The target is a bacterial PglD N-terminal domain-containing protein.

Target sequence: MQKVILLGGGGFAREVLEIIEVINKNTDNKIMPIGFVYDGAGKETGKLIHDIPVLGEVSYLKNIDFSEVRLIAAVGRSVWRRKMVEEAKKLGGKFISIVHPSVILSKWAKIGDGAIIQRLCGIMPEVVIGDFFVSNAYVGIGHDSIIGDYVHINPHVSIAGGTVIGNDVFIGVRATVLTCKIGDGAVIGACALITKDVPANMLAKGIPAKFYKMDEKKY

Starting binder sequence: SEAVAQALADPDFNAKMKQVKADRKSGKINKPQFAVPKAILHIEQYYKYGMTREEFKEFRKLT

Predicted complex (target, then binder):
Amino acid sequence: MQKVILLGGGGFAREVLEIIEVINKNTDNKIMPIGFVYDGAGKETGKLIHDIPVLGEVSYLKNIDFSEVRLIAAVGRSVWRRKMVEEAKKLGGKFISIVHPSVILSKWAKIGDGAIIQRLCGIMPEVVIGDFFVSNAYVGIGHDSIIGDYVHINPHVSIAGGTVIGNDVFIGVRATVLTCKIGDGAVIGACALITKDVPANMLAKGIPAKFYKMDEKKY
Amino acid sequence: SEAVAQALADPDFNAKMKQVKADRKSGKINKPQFAVPKAILHIEQYYKYGMTREEFKEFRKLT
């Protein structure tokens, strides 16, 4: 039985808690969520979210024996997730991945540390995914695709085989990505059709997508 | 229920909960500092004895 602390306390953290409940109903290897930590917890310390306590700020982790407790990076926004993970690692934090039992994950795929993969995703053969990947529900990743670190994919996204996605990429709900290269920090708008390579740090939106400059702090 | 009765009789749980309550009463820990270890001890018993949600609610009322 593995004790876990969730980084984050918002809506996505509650989704992750629900995935844990499904894992616990469907496997013998129980995961025990014992608390949340997040920036700005403050006066919420000691309050319960679905019977699980708010432990405090990320600095609470100084009190944790990481031989027994693992972390889950339950933060959607890649910038905030990266910051919290780096802070937690400085405190000795160790991470596990959370994969919904309904996910079809090829045994020939490779996924880095701290992944969170929601229900009904398909990860095809020879897919390689970096660290702290987040995929929401109903995402398909085609064979031989290569995905970087801290990528966030929203629901109902389809990614064609052989696609290369950089680090810190955000893909909006129901986007369709044909075989191409998506540069680091790119943002793919909801319902976008990606037919060409997307330059780093660009916003791609529309059907077919066009490319725009953007304020990176927004994503 | 049998799960709740076993959890209430658990000497390790009772010793740890007694210590947390004593620390609160003496002022060694404040209200938020008490609420956290109390909740964690309850969660540990929930999993240890395989309680239902309803049994867990009953157990928490008694402790």
């Amino acid at each position: 039985m593995q004790k876990v602390i969730l980084l984050g306390g918002g809506g996505f953290a509650r989704e992750v808690l629900e995935i844990i409940e499904v894992i616990n109903k469907n496997t013998d290897n129980k995961i025990m969520p014992i608390g949340f930590v997040y920036d700005g917890a403050g006066k919420e310390t000691g309050k319960l979210i679905h019977d699980i306590p708010v432990l405090g700020e990320v600095s609470y982790l100084k009190n944790i024996d990481f031989s027994e407790v693992r972390l889950i990076a339950a933060v959607g926004r890649s910038v905030w997730r990266r910051k919290m993970v780096e802070e937690a690692k400085k405190l000795g934090g160790k991470f596990i991945s959370i994969v919904h039992p309904s996910v079809i994950l090829s045994k020939w795929a490779k996924i880095g540390d701290g992944a969170i993969i929601q229900r009904l995703c398909g990860i095809m053969p020879e897919v390689v995914i970096g660290d702290f990947f987040v995929s929401n529900a109903y995402v398909g990743i085609g064979h031989d695709s290569i995905i970087g670190d801290y990528v966030h994919i929203n629901p109902h996204v389809s990614i064609a085989g052989g696609t290369v996605i950089g680090n810190d990429v955000f893909i909006g709900v129901r986007a369709t990505v044909l075989t191409c290269k998506i540069g680091d920090g790119a943002v793919i708008g909801a319902c976008a059709l990606i037919t060409k390579d997307v330059p780093a740090n660009m916003l791609a939106k529309g059907i077919p997508a066009k490319f725009y400059k953007m304020d990176e702090k927004k994503y | 229920s049998e799960a709740v009765a076993q959890a209430l009789a658990d000497p390790d749980f009772n010793a740890k909960m007694k210590q947390v309550k004593a620390d609160r009463k003496s002022g060694k820990i404040n209200k938020p500092q008490f609420a956290v270890p109390k909740a964690i001890l309850h969660i540990e018993q929930y999993y240890k004895y395989g309680m239902t949600r309803e049994e867990f609610k009953e157990f928490r009322k008694l402790t």

All structures and binding outcomes described here are computational predictions, not measurements.

The first round evaluates P32I and F56V in the starting binder, and the predicted effect on binding is unfavorable. Isoleucine rests against target T45, as proline did. Valine, much shorter than phenylalanine, only grazes target D51, and binder R53 loses its salt bridge to target E21. A looser fit around D51 is a plausible cause, though the two mutations cannot be separated. The starting sequence remains the working design.

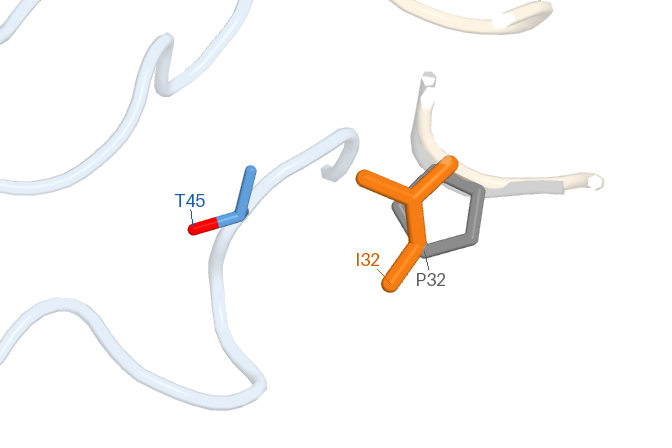
P32I beside target T45, with the old side chain in gray, the new one in orange and target residues in blue. Here and below, any dashes link polar atoms that lie close in one sampled model; the description keeps to bonds found in a majority of the models.

Incorporating Y47H and R60K is predicted to reduce affinity. Histidine still lies against target M1 and M32, and lysine keeps the salt bridge to target D51, so the contacts do not explain the drop. Histidine's smaller, more polar ring may cover the methionines less well. Neither mutation is kept.

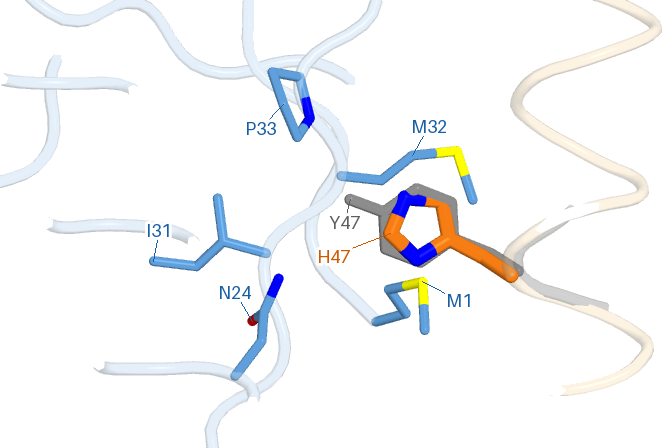
Y47H with target M1, M32 and P33.

As a result of E44H, a great deal of predicted affinity is lost. E44, on the binder's third helix, lies along target K3 and forms a salt bridge with it. Histidine has no negative charge to offer that lysine, and the variant cannot be placed reliably on the target. This lone mutation suggests that the charge pair helps anchor the binder, and glutamate stays.

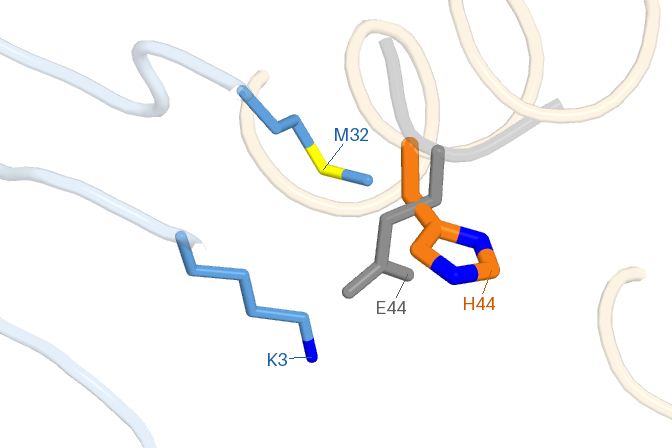
E44H with target K3 and M32.

Next come I40A and Y47K. Predicted affinity for the target: much worse. Binder I40 only brushes target I34, P53, L55 and Y60, while Y47 covers target M1 and M32. The variant has no dependable binding position, so its contacts are unknown. Trimming a nonpolar side chain and bringing a charge to the methionines could each be costly, and both mutations are dropped.

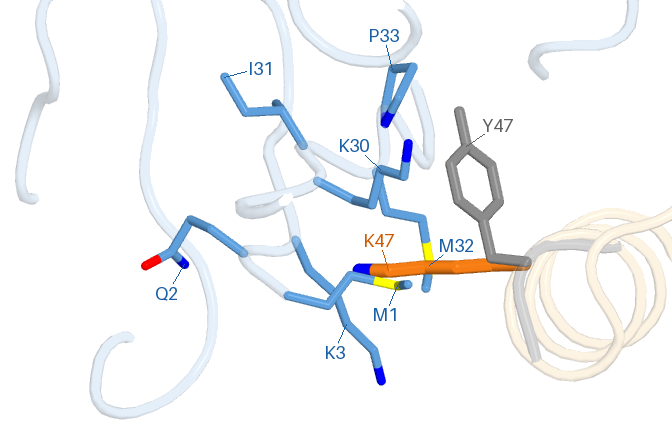
Y47K, with the variant laid onto the earlier design's pose, near target M1, K3 and M32.

Given A39L and F56L, the variant is expected to fall far short of the working design in binding. Binder A39 sits against target P53, and F56 against target D51. With two leucines, the model settles on no clear arrangement. Leucine may be too large for the space alanine fills, but the loss of the aromatic ring could also contribute. The working design is unchanged.

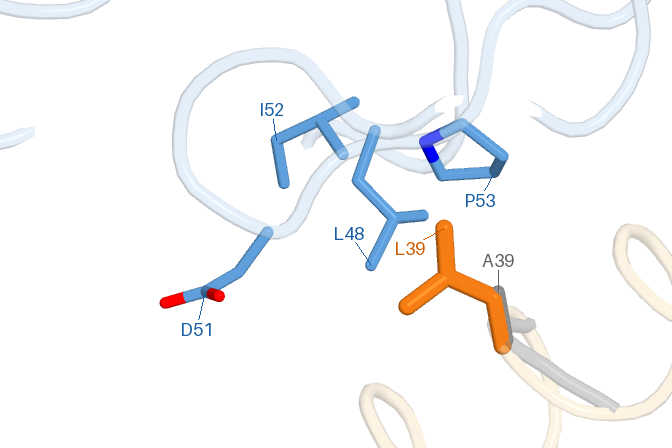
A39L, with the variant laid onto the earlier design's pose, among target L48, D51, I52 and P53.

In the P32N and R60M variant, modelled recognition of the target is essentially intact. Asparagine takes over proline's contact with target T45. Methionine gives up the salt bridge to target D51 and hardly reaches that residue. This bridge therefore looks dispensable, unless the asparagine compensates for it. With no clear gain, the pair is not adopted.

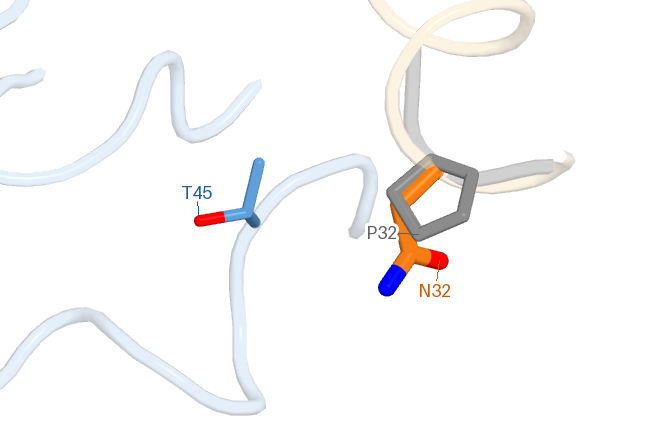
P32N next to target T45.

When P37K and K38R are evaluated together, the predicted effect on binding is favorable. Neither position makes a lasting contact with the target, before or after, so the contacts offer no explanation. Both lie in the third helix, which supplies most of the interface. Proline lacks the backbone NH used in helical hydrogen bonds, so replacing it may steady that helix, though neither mutation is tested alone. Both enter the working design.

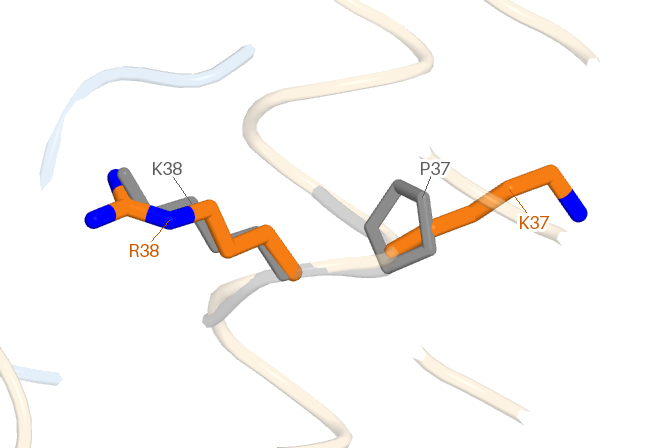
P37K and K38R, with no target residue close enough to be drawn.

Incorporating A35L and Y47M is expected to reduce affinity sharply. Binder A35 fits against target G46, where the absence of a side chain lets a helix come close, and leucine may not fit there. Methionine keeps position 47 nonpolar but removes the ring from target M1 and M32. No trustworthy complex emerges to distinguish these possibilities, and the pair is discarded.

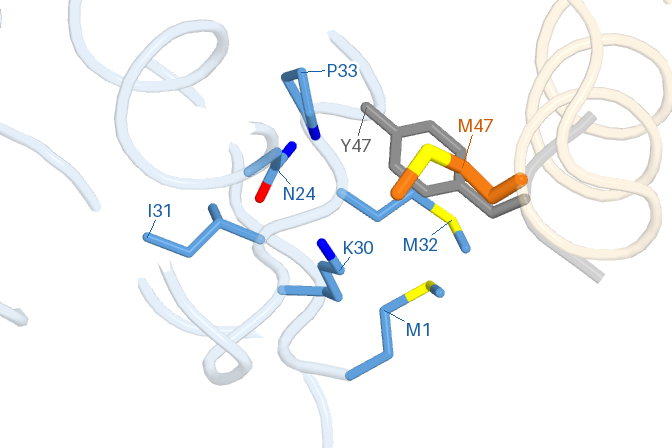
Y47M with target M1, M32 and P33.

As a result of P32N and Y47F, predicted affinity is lost. Asparagine again meets target T45. Phenylalanine keeps the contacts with target M1 and M32 and also touches P33, while binder R53 loses its salt bridge to target D51. Since P32N was part of a neutral pair earlier, suspicion leans toward the missing tyrosine hydroxyl, but this is only an inference. The working design stands.

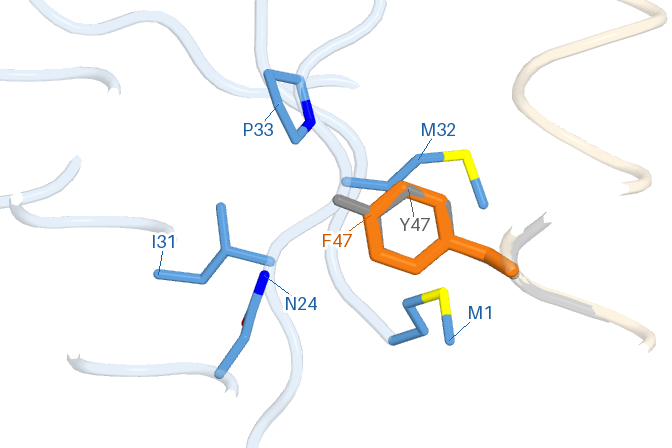
Y47F with target M1, N24, I31, M32 and P33.

The next round brings A39M and I43F. Modelled affinity: greatly worsened. Binder I43 nestles among target M32, I34 and I52, a nonpolar patch on the target's strands and an adjoining loop, one helical turn from where A39 meets target P53. The variant's placement becomes too uncertain to read. Enlarging both side chains probably crowds a close fit, and neither is retained.

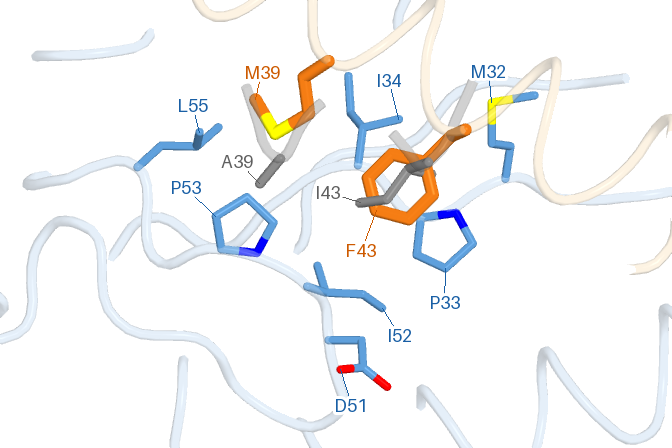
I43F and A39M facing target M32, I34, I52 and P53.

Given F13Y and R60M, the variant is expected to roughly equal the working design in binding. Position 13, on the binder's second helix, stays clear of the target with either ring. Methionine again forfeits the salt bridge to target D51, while binder Y47 gains a hydrogen bond to the backbone of target I31. A second neutral result with R60M strengthens the case that its bridge is optional. Neither mutation is carried forward.

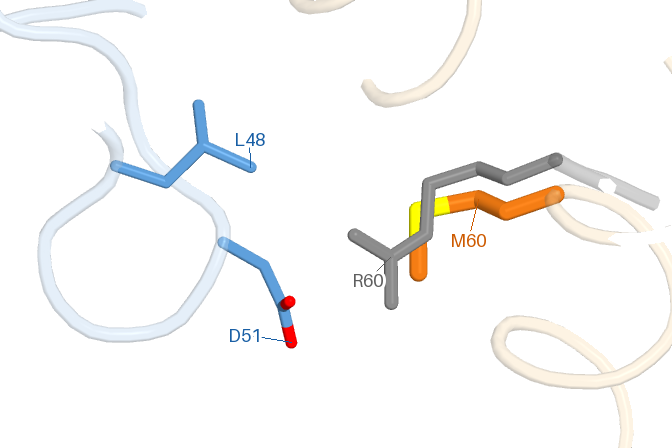
R60M near target L48 and D51.

In the R53K variant, predicted recognition of the target is better. In the working design, this arginine on the fourth helix pairs only with target D51, no longer making the bridge to target E21 seen at the start. Lysine forms salt bridges with both. The charge is unchanged, so the gain probably reflects geometry, with a compact amino group on a flexible chain sitting well between the two acids. R53K joins the working design.

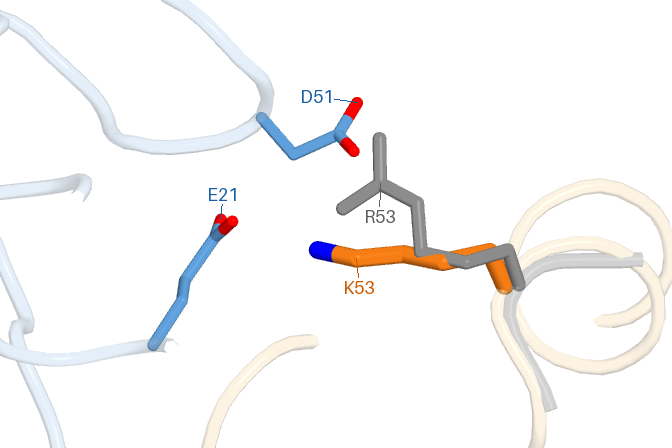
R53K with target E21 and D51.

I40L and E44Q are evaluated next, and the computed verdict on binding is strongly unfavorable. Leucine makes firmer contact with target I34 and L55 than isoleucine did. Glutamine, close to glutamate in shape but uncharged, loses the salt bridge to target K3 and keeps only a glancing contact. Together with E44H, this points to the lost charge as the likely cause, although I40L is not tested alone. Both are set aside.

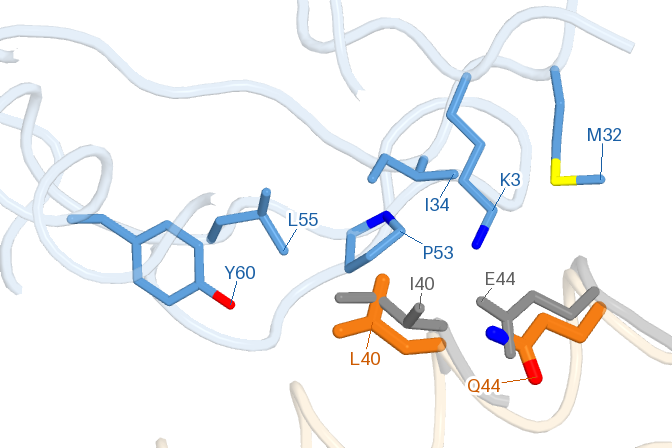
I40L and E44Q with target K3, I34 and L55.

Incorporating K61E is predicted to leave affinity about the same. This position, near the binder's C-terminus, has no persistent contact with the target as either lysine or glutamate. Reversing a charge seems to matter little where it has no partner across the interface. The working design keeps K61.

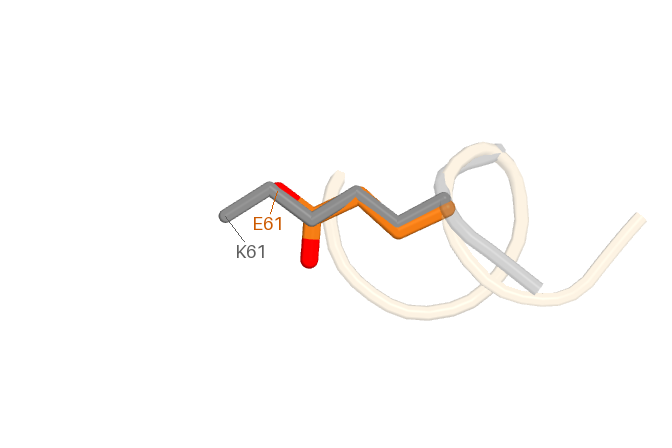
K61E, with no target residue near enough to be shown.

As a result of V36A and F56P, expected affinity is lost. Valine rests on target L55, whereas alanine only skims target G46, P53, V54 and L55. Proline abandons the contact with target D51 and may distort the fourth helix, and binder K53 loses its bridge to target E21. Binder I40 gains contact with target I34, and binder Y47 a hydrogen bond to target N24, but these apparently do not make up the difference. The mutations are not kept.

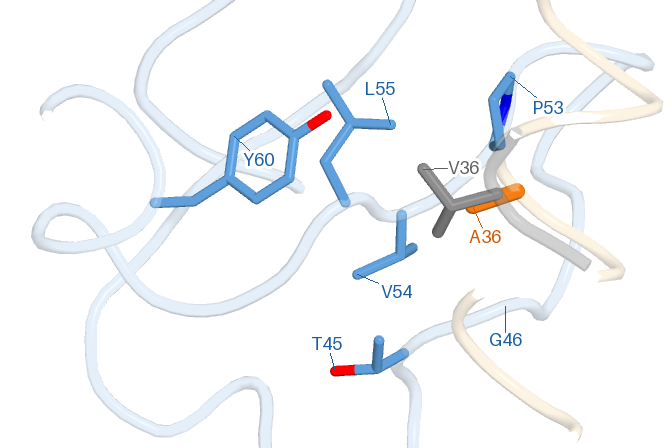
V36A with target G46, P53, V54 and L55.

A39Q and F56V follow. Predicted affinity: substantially worsened. Glutamine touches target L48 as well as P53 and forms a hydrogen bond to the backbone of target D51. However, valine makes no lasting contact, binder A35 leaves target G46, and binder K53 loses target E21. The longer side chain at 39 may prop the helix away from the target, but F56V also accompanied a lost E21 bridge in the first round, so either could be responsible. The working design holds.

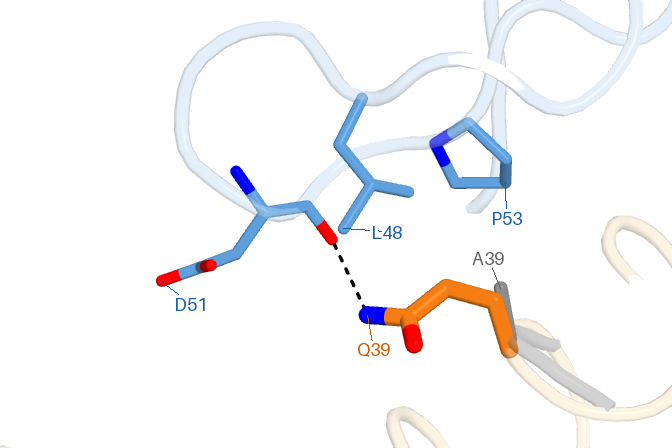
A39Q with target L48, D51 and P53.

Given R24L, the variant is expected to bind about as well as the working design. Neither arginine nor leucine at this second-helix position engages the target. Binder Y47 picks up a hydrogen bond to target N24, with no clear benefit, and the mutation is not adopted.

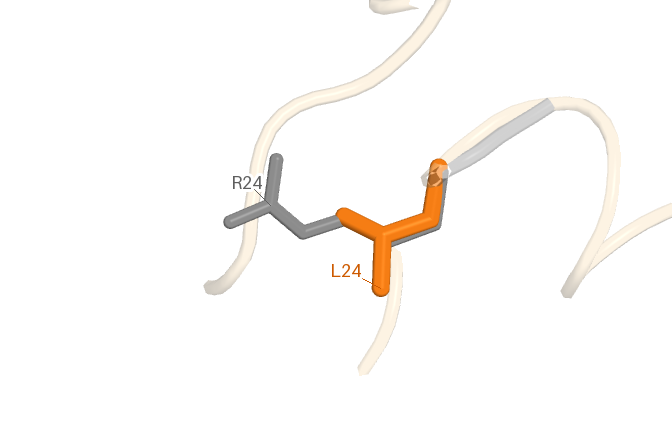
R24L, with no target residue within drawing range.

The best design overall carries P37K, K38R and R53K. It is predicted to bind far better than the starting binder, and its interface is modelled with confidence.

Final binder sequence: SEAVAQALADPDFNAKMKQVKADRKSGKINKPQFAVKRAILHIEQYYKYGMTKEEFKEFRKLT

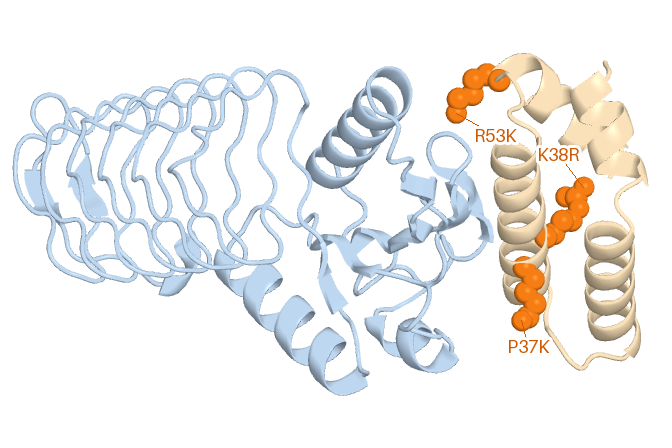
The final complex, with the target in pale blue, the binder in pale orange and the side chains that differ from the start as orange spheres.

The predictions favor a binder whose third helix lies closely along a largely nonpolar surface of the target. They favor alanine at binder positions 35 and 39, opposite target G46 and P53, valine at 36 against target L55, and isoleucine at 43 against target M32, I34, I52 and P53. Tyrosine is preferred at 47, over target M1, M32 and P33, and phenylalanine at 56, against target D51. Every variant altering these positions is predicted to bind worse, though each carries two mutations, so the individual preferences remain inferences.

The clearest evidence concerns two charged positions: the predictions favor glutamate at binder 44 for target K3, and lysine at binder 53 to reach both target E21 and D51. They also favor K37 and R38 together, perhaps for the sake of the helix. Binder positions 32 and 60 touch the target but appear more forgiving, and 13, 24 and 61 tolerate the mutations tried. The changes to avoid, on these predictions, are removing the negative charge at 44, adding bulk at 35, 39 or 43, and replacing Y47 or F56.